# Shaping a nanobody against a HicB family protein

The surface we are looking at is mostly helical. One stretch offers a row of acidic side chains beside a hydrophobic patch, with a short strand alongside. A second helix and the tail that follows it add aromatic rings and leucines. This is our target, a predicted nuclease of the RNase H fold, HicB family, from Ruminococcus, and our binder is a nanobody.

Target sequence: MAKYAYPAIFKAEKSGYSVSFPDISGCFTQGDTLEEAKDNSKDALCLMLYDIEEKGEAIPEVSKLKEIQAKCKDIACIINCDTSEYRSHFKKLGLH

Starting nanobody: QVQLVESGGGLVQAGGSLRLSCTASGRTSSIRSRAWFRQAPGKEREFLATVYKAIDMEYYMDSVKGRFTISRDKGKNTVYLQMDSLKPEDTAVYYCTAEAFGDDDVEYWGQGTQVTVSS

This is the structural model for those sequences.
């Protein structure tokens, strides 16, 4: 079981938000509202970190929110994740 | 509350291909993952592949990796299973599923579609 916190960038689009995690390559999501985008970002972060944990790979270093916010005009905030919630899902599928 | 309908099953020769479809309807906003399972005669139901709402990630059972591909359309109401290089051992009833995982672990299943691979 592990708890994580990573900065995410929320970019406004015509009909919602797109989300990226600067510290986690390939971790992207979106939402039609900021609230939905935040909910999806939690799932995206957790699933990606669960995959990293299960592969035995190094957990990415966490950038400081101030540094991320200084580099862009978009909304930046911390997303929290508890990977234990997702372990029960994978166990039901018969995956590691 | 969520209904899943599979289609695309049938009879195919070994080495052939099929594409299964699964359309979801009803209260789909709580669904966080979609998956395919199968059950061969005399065997337990087994997982094949899954995709997620929030992120473009896919997991496959080792025995089908490289032959089967799970995908979804832009509307996210339909999930596909492209099955290539089919073998007689792939003969089974194929089910699609939808899950709202976590503490309120609700799981939905379609009625299944038969795939028969002749040698």
């Amino acid at each position: 079981m592990a708890k994580y916190a990573y900065p995410a960038i929320f970019k406004a689009e015509k009909s919602g938000y797109s989300v990226s995690f600067p510290d986690i390559s390939g971790c992207f999501t979106q939402g039609d509202t900021l609230e939905e985008a935040k909910d999806n970002s939690k799932d995206a972060l957790c699933l990606m970190l669960y995959d990293i944990e299960e592969k035995g790979e190094a957990i990415p270093e966490v950038s400081k929110l101030k540094e991320i916010q200084a580099k862009c005009k978009d909304i930046a905030c911390i997303i929290n994740c508890d990977t234990s919630e997702y372990r029960s899902h994978f166990k039901k599928l018969g995956l590691h | 509350q969520v209904q899943l309908v599979e289609s695309g099953g049938g009879l195919v020769q070994a080495g052939g291909s099929l594409r299964l479809s699964c359309t979801a309807s009803g209260r789909t906003s709580s669904i966080r993952s979609r998956a395919w399972f199968r059950q061969a005669p005399g065997k337990e139901r087994e997982f094949l592949a899954t995709v997620y709402k929030a992120i473009d990630m896919e997991y496959y059972m080792d025995s089908v990796k490289g032959r089967f591909t799970i995908s979804r359309d832009k509307g996210k109401n339909t999930v596909y299973l492209q099955m290539d290089s089919l073998k007689p051992e792939d003969t089974a009833v194929y089910y699609c599923t939808a899950e709202a995982f976590g503490d309120d672990d609700v799981e939905y299943w379609g009625q299944g579609t038969q795939v028969t691979v002749s040698s």

Every structure and outcome here is computed rather than measured. Numbering runs sequentially along each chain, without an antibody scheme.

At the start, the binder's CDR2 loop lies across target Ala44, Leu47 and Asp51. Arg32 in CDR1 pairs with target acids, CDR3 meets target His89, and framework phenylalanines cover target Leu93 and Leu95. Each step mutates the best design so far, the incumbent, and is compared with it.

## Tyr52→Pro, Ala54→Gly, Asp105→Leu

We begin with Tyr52→Pro and Ala54→Gly in CDR2, plus Asp105→Leu in CDR3, and predicted binding is far weaker. Tyr52 ordinarily rests against target Leu47, His89 and Phe90, while Ala54 makes a backbone hydrogen bond to target Thr29. The variant has no reliable placement. Proline restricts a backbone and glycine loosens it, so the loop may lose its shape.

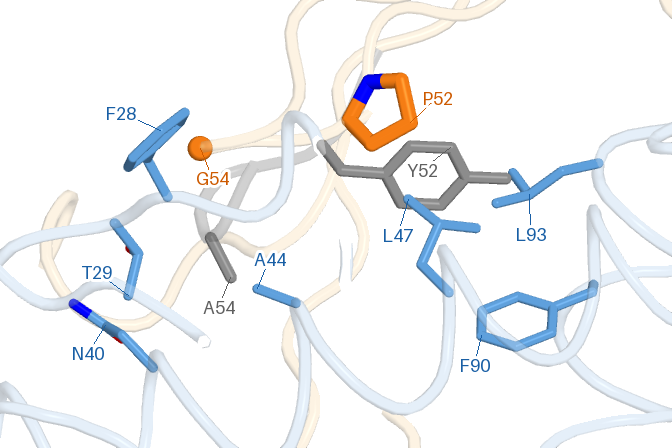
Ala54→Gly and Tyr52→Pro near target Thr29, Leu47 and Phe90, with old side chains gray, new ones orange and target residues blue. Dashes in these pictures mark polar contacts in a single prediction; the text goes by what most predictions agree on, which may be fewer bonds.

## Ser33→Asp

Ser33→Asp, alone in CDR1, scores far below the incumbent. Serine and aspartate both merely graze target His89, so the contacts do not explain the drop. Perhaps the new charge sheds water without reaching a partner.

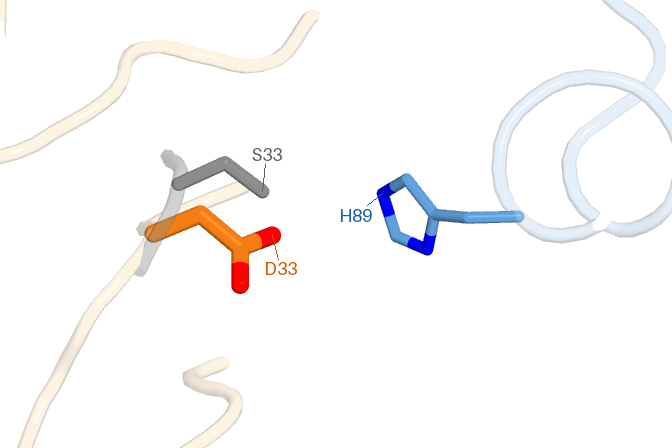
Ser33→Asp beside target His89.

## Arg32→Gln, Ser33→Asn, Gly102→Ala

Arg32→Gln and Ser33→Asn in CDR1, with Gly102→Ala in CDR3, are expected to hurt. Glutamine gives up the arginine's salt bridges to target Asp43 and Glu85 and its hydrogen bond to target Tyr86. The other two positions have little contact to lose. Gains elsewhere, including a salt bridge from binder Glu107 to target Lys92, apparently fail to compensate.

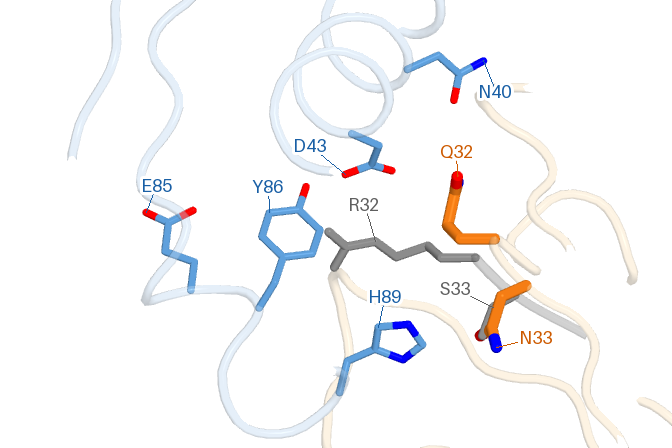
Arg32→Gln and Ser33→Asn near target Asp43, Glu85, Tyr86 and His89.

## Phe101→His

With Phe101→His in CDR3, the nanobody is predicted to bind more tightly. Phenylalanine lies against target Tyr86 and His89, whereas histidine meets target Asp39 and hydrogen-bonds to Asn40. A polar ring plausibly suits that polar stretch of helix. Elsewhere, binder Met61 picks up target Leu95 and binder Tyr52 lets go of target His89. We carry His101 forward.

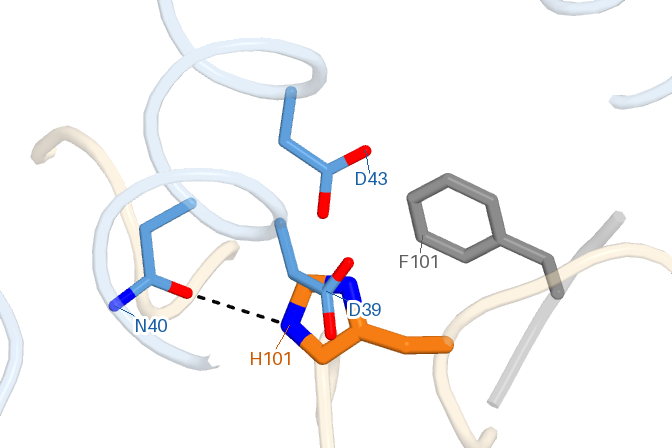
Phe101→His near target Asp39, Asn40 and Asp43, with the old binder laid onto the new pose.

## Arg32→Val, Met57→Arg, Tyr59→Phe

Combining Arg32→Val in CDR1 with Met57→Arg and Tyr59→Phe in CDR2 is predicted to be very harmful. Valine cannot replace the salt bridge to target Asp43, and a bulky charge arrives where methionine lies over target Leu47 and Met48. With no dependable structure for the variant, we cannot divide the blame.

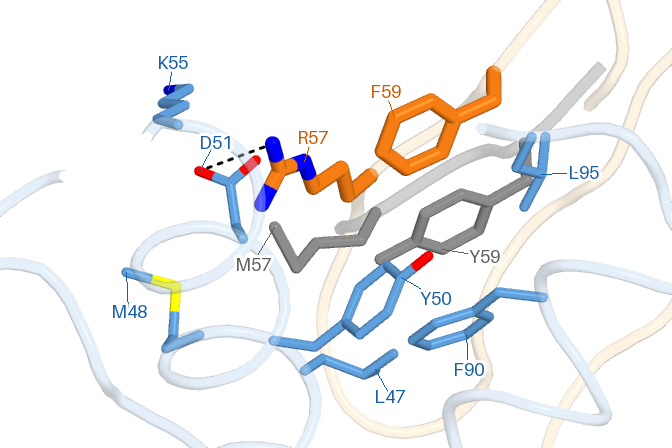
Tyr59→Phe and Met57→Arg near target Leu47, Met48, Asp51 and Phe90.

## Ser29→Thr, Tyr52→Asp, Ile55→Val

Next come Ser29→Thr in CDR1 and Tyr52→Asp and Ile55→Val in CDR2, which together score far below the incumbent. Tyr52 and Ile55 both lean on target Leu47 beforehand, and the arrangement afterward is uncertain. Putting an acid beside that hydrophobic patch, on an already acidic helix, is one likely cost.

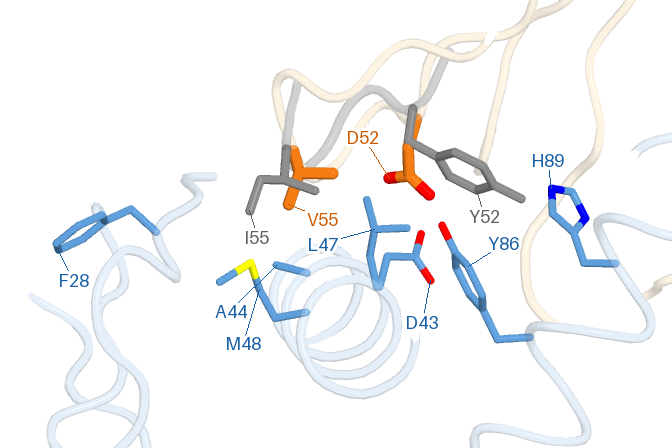
Ile55→Val and Tyr52→Asp near target Asp43, Ala44, Leu47 and Met48.

## Tyr59→Leu

Tyr59→Leu in CDR2 leaves predicted binding about the same. Tyrosine contacts target Leu47, Tyr50, Phe90 and Leu95, and leucine keeps only Phe90 and Leu95. That suggests hydrophobic cover of this pair is the position's main job at this stage. The incumbent keeps its tyrosine.

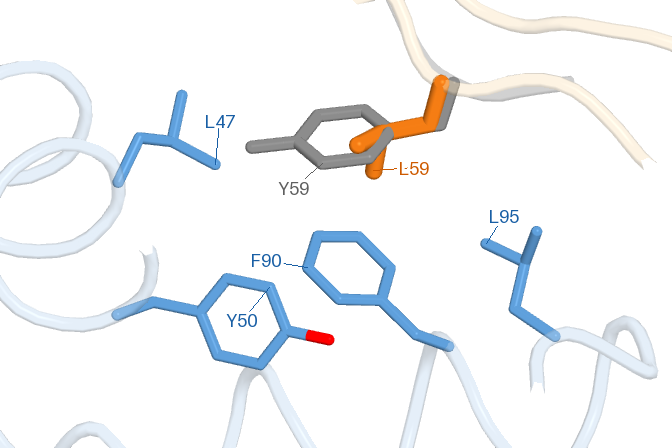
Tyr59→Leu among target Leu47, Tyr50, Phe90 and Leu95.

## Arg32→His, Lys53→Asn, Tyr59→Glu

With Arg32→His in CDR1 and Lys53→Asn and Tyr59→Glu in CDR2, the design is predicted to bind far more weakly. The salt bridges from Arg32 to target Asp43 and from Lys53 to target Glu36 disappear, and Glu59 retains only target Leu95. All three mutations make the binder more negative, which probably suits this acidic surface poorly.

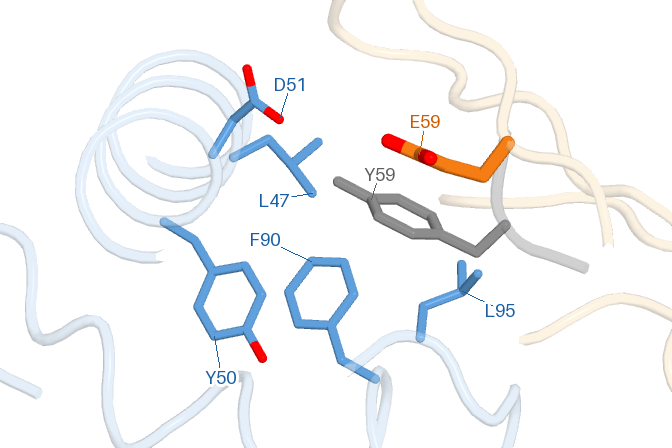
Tyr59→Glu near target Leu47, Asp51, Phe90 and Leu95.

## Ala54→Leu, Met57→Val, His101→Asn

Ala54→Leu and Met57→Val in CDR2, joined by His101→Asn in CDR3, are expected to hurt badly. Ala54 nestles against target Asn40, Asp43 and Ala44, where leucine may not fit. That remains a guess, since the other mutations also alter contacting residues and no convincing complex emerges.

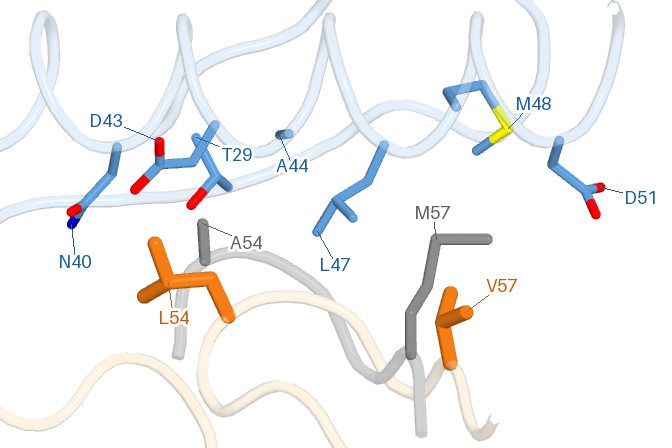
Ala54→Leu and Met57→Val near target Asn40, Ala44, Leu47 and Asp51.

## Met57→Lys

Met57→Lys in CDR2 scores above the incumbent. Methionine lies along target Leu47, Met48 and Asp51. Lysine preserves those contacts and adds a salt bridge to Asp51. Its hydrocarbon stem seems to do the methionine's job while its charged tip reaches the acid at the edge of the patch. Lys57 joins the incumbent.

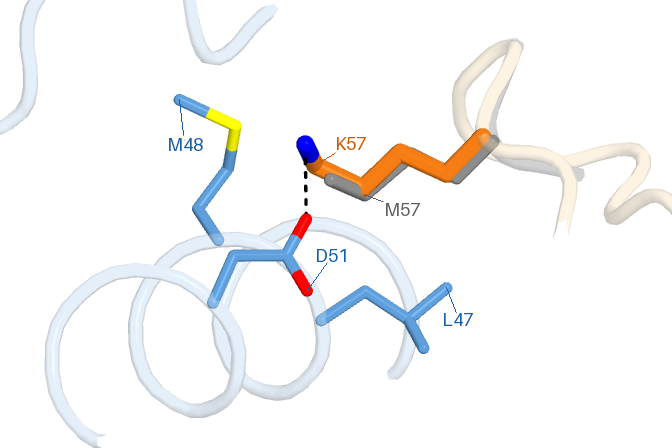
Met57→Lys beside target Leu47, Met48 and Asp51.

## Ser29→Met, Lys57→Arg, Tyr59→Asp

After Ser29→Met in CDR1, with Lys57→Arg and Tyr59→Asp in CDR2, predicted binding is much weaker. Arginine still pairs with target Asp51, and Met29 only skims the surface. Asp59, however, keeps just target Leu95, losing the tyrosine's other packing and its hydrogen bond to Asp51. Lost cover and charge repulsion are plausible causes, though this step isolates neither.

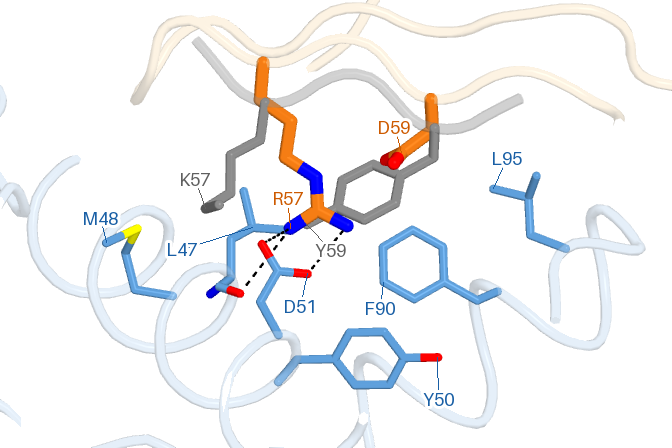
Tyr59→Asp and Lys57→Arg near target Leu47, Tyr50, Asp51 and Leu95.

## Tyr52→Met

Tyr52→Met, by itself in CDR2, is predicted to be very harmful. Tyrosine spans target Leu47 and Phe90, but methionine reaches only Leu47. The binder's Lys57 and Tyr59 lose some packing too. Being hydrophobic appears insufficient here, and the rigid ring may help seat the rest of the loop.

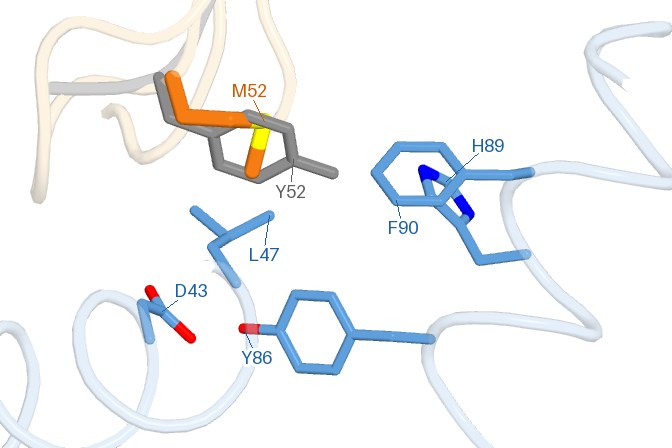
Tyr52→Met near target Leu47, Tyr86, His89 and Phe90.

## Ser29→Asn, Arg32→Ser, Tyr52→Asn

This step joins Ser29→Asn and Arg32→Ser in CDR1 to Tyr52→Asn in CDR2, and it scores far below the incumbent. We have no trustworthy picture of the new contacts. Short polar residues presumably replace neither the arginine's links to target Asp43 and Tyr86 nor the ring's cover of target Leu47 and Phe90.

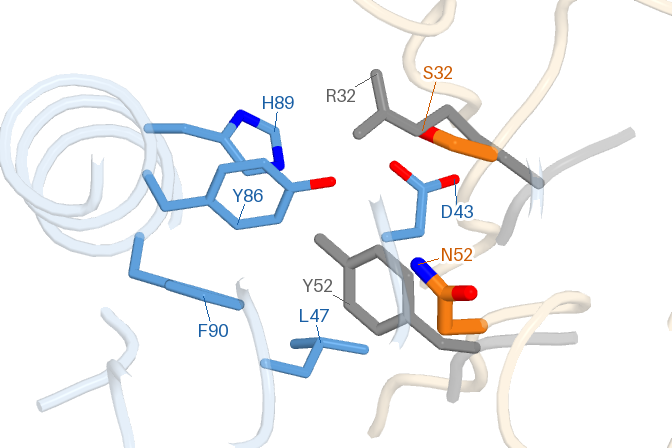
Tyr52→Asn and Arg32→Ser near target Asp43, Leu47, Tyr86 and Phe90.

## Ser33→Glu, Ile55→Asn, Glu58→Thr

With Ser33→Glu in CDR1 and Ile55→Asn and Glu58→Thr in CDR2, predicted binding is stronger. Serine has no lasting contact, but glutamate lies against target His89 and hydrogen-bonds to it, while binder Glu99 loses its own bond there. Asn55 gives up the isoleucine's packing, only brushing target Phe28, Ala44 and Leu47. Position 58 makes no steady contact either way.

Glutamate's extra carbon may supply reach that aspartate lacked earlier, but the surrounding design differs and no single mutation can claim the gain. All three go forward.

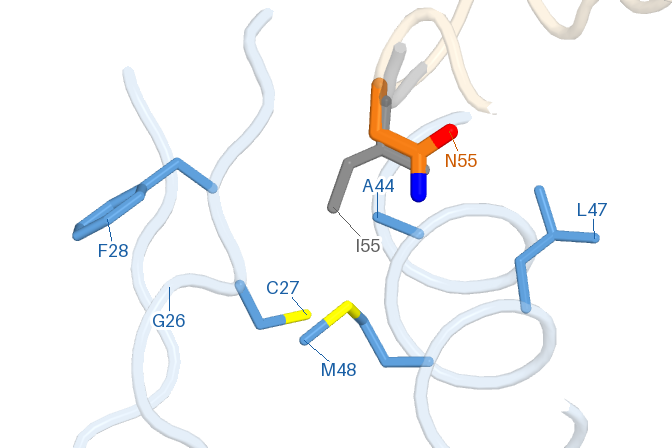
Ile55→Asn near target Cys27, Phe28, Ala44, Leu47 and Met48.

## Glu33→His

Glu33→His in CDR1 gives a design predicted to bind more weakly. The hydrogen bond and packing with target His89 dwindle to a glancing touch. Because this mutation comes alone, it supports the idea that glutamate contributes through that contact.

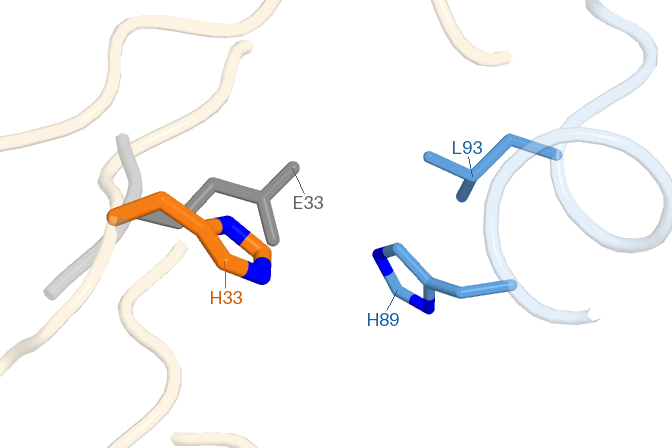
Glu33→His near target His89 and Leu93.

## Tyr59→Arg

Tyr59→Arg in CDR2 is expected to hurt. Arginine keeps target Tyr50, Phe90 and Leu95 and trades a hydrogen bond with target Asp51 for a salt bridge, but it loses target Leu47. Binder Lys57 already pairs with that acid, so a second positive charge may add too little to repay the lost packing.

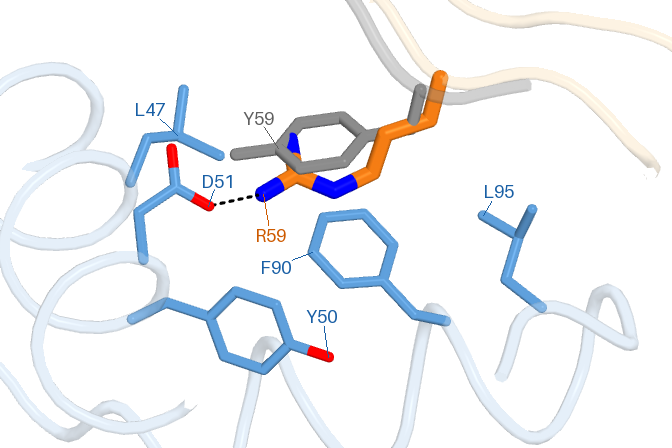
Tyr59→Arg among target Leu47, Tyr50, Asp51, Phe90 and Leu95.

## Glu33→Arg, Tyr52→His, Lys57→Ser

Glu33→Arg in CDR1, together with Tyr52→His and Lys57→Ser in CDR2, makes predicted binding far weaker. The variant cannot be placed with confidence, so we reason from the old contacts. The charge facing target His89 is reversed, the ring over target Leu47 shrinks, and serine is probably too short to reach target Asp51.

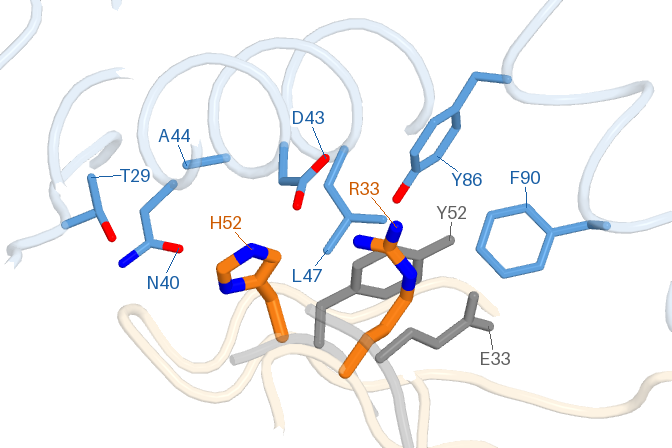
Tyr52→His and Glu33→Arg near target Asp43, Leu47, Tyr86 and Phe90.

## Arg32→Asn, Ala54→Gly, Tyr59→Arg

Arg32→Asn in CDR1, with Ala54→Gly and Tyr59→Arg in CDR2, scores far below the incumbent. Arg59 is already unfavorable alone. Removing the charge that meets target Asp43 and the methyl group beside target Ala44 may deepen the loss, although the new binding geometry is unresolved.

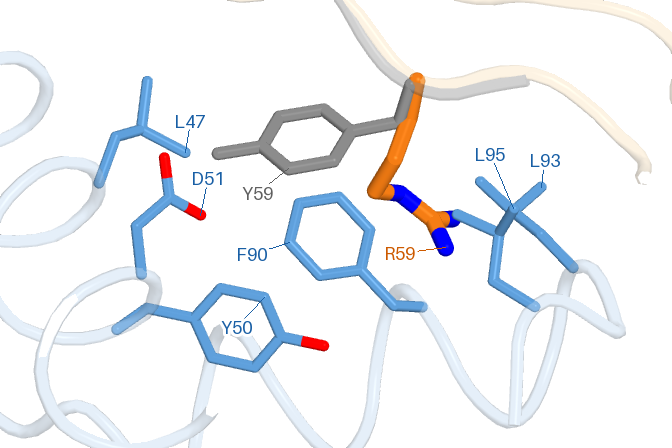
Tyr59→Arg near target Tyr50, Asp51, Phe90 and Leu95, with the variant laid onto the earlier design's pose.

## Ser29→Arg

Ser29→Arg in CDR1 is predicted to be harmless, scoring about level with the incumbent. Serine has no persistent contact, while arginine forms salt bridges with target Asp32 and Glu36. Such pairs at the rim may gain only what they cost in lost water and side-chain freedom. We keep the serine.

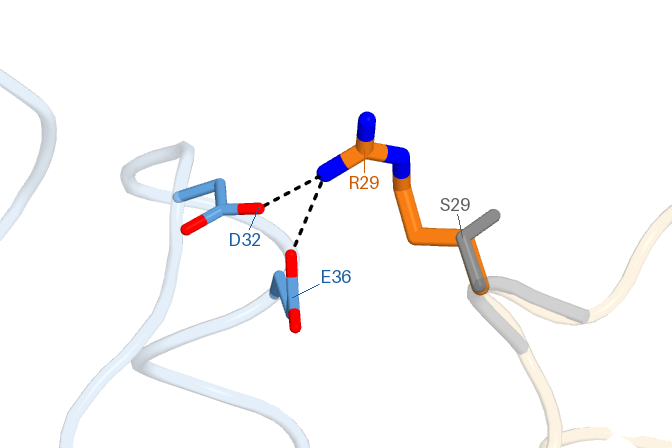
Ser29→Arg beside target Asp32 and Glu36.

## What this target wants from a binder

The best design overall carries Ser33→Glu, Ile55→Asn, Met57→Lys, Glu58→Thr and Phe101→His, and it is predicted to bind far more tightly than the start.

Final nanobody: QVQLVESGGGLVQAGGSLRLSCTASGRTSSIRERAWFRQAPGKEREFLATVYKANDKTYYMDSVKGRFTISRDKGKNTVYLQMDSLKPEDTAVYYCTAEAHGDDDVEYWGQGTQVTVSS

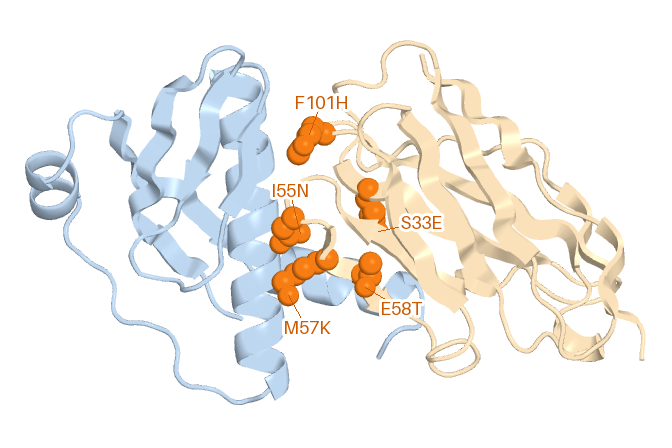
The whole final complex, with the target pale blue, the binder pale orange and side chains that differ from the start as orange spheres.

At the center, the predictions favor hydrophobic cover. They prefer tyrosine at binder position 52, spanning target Leu47 and Phe90, where even methionine falls far short. Position 59 suits tyrosine over target Phe90 and Leu95, with leucine doing about as well in the one background tested. Framework Phe37, Phe47 and Met61 cover the target's Leu93 to Leu95, though no step tests them. Small Ala54 keeps its backbone bond to target Thr29 and looks worth preserving, but its replacements all come with other mutations.

Around that center, the predictions favor polar side chains that reach a particular partner. Binder Lys57 pairs with target Asp51 while retaining hydrophobic contact, binder Glu33 bonds to target His89, and binder His101 sits against target Asp39. Binder Arg32 and Lys53 meet target Asp43 and Glu36, respectively. Every variant lacking either scores lower, always with other mutations present.

The predictions argue against giving up Tyr52 or Arg32, against aspartate or histidine at binder position 33, and against charge at position 59, where arginine is tested alone and the acids only in combination. They also caution us about salt bridges: a new one can leave predicted binding unchanged or accompany a loss. The one that comes with a clear gain here also keeps the packing underneath it.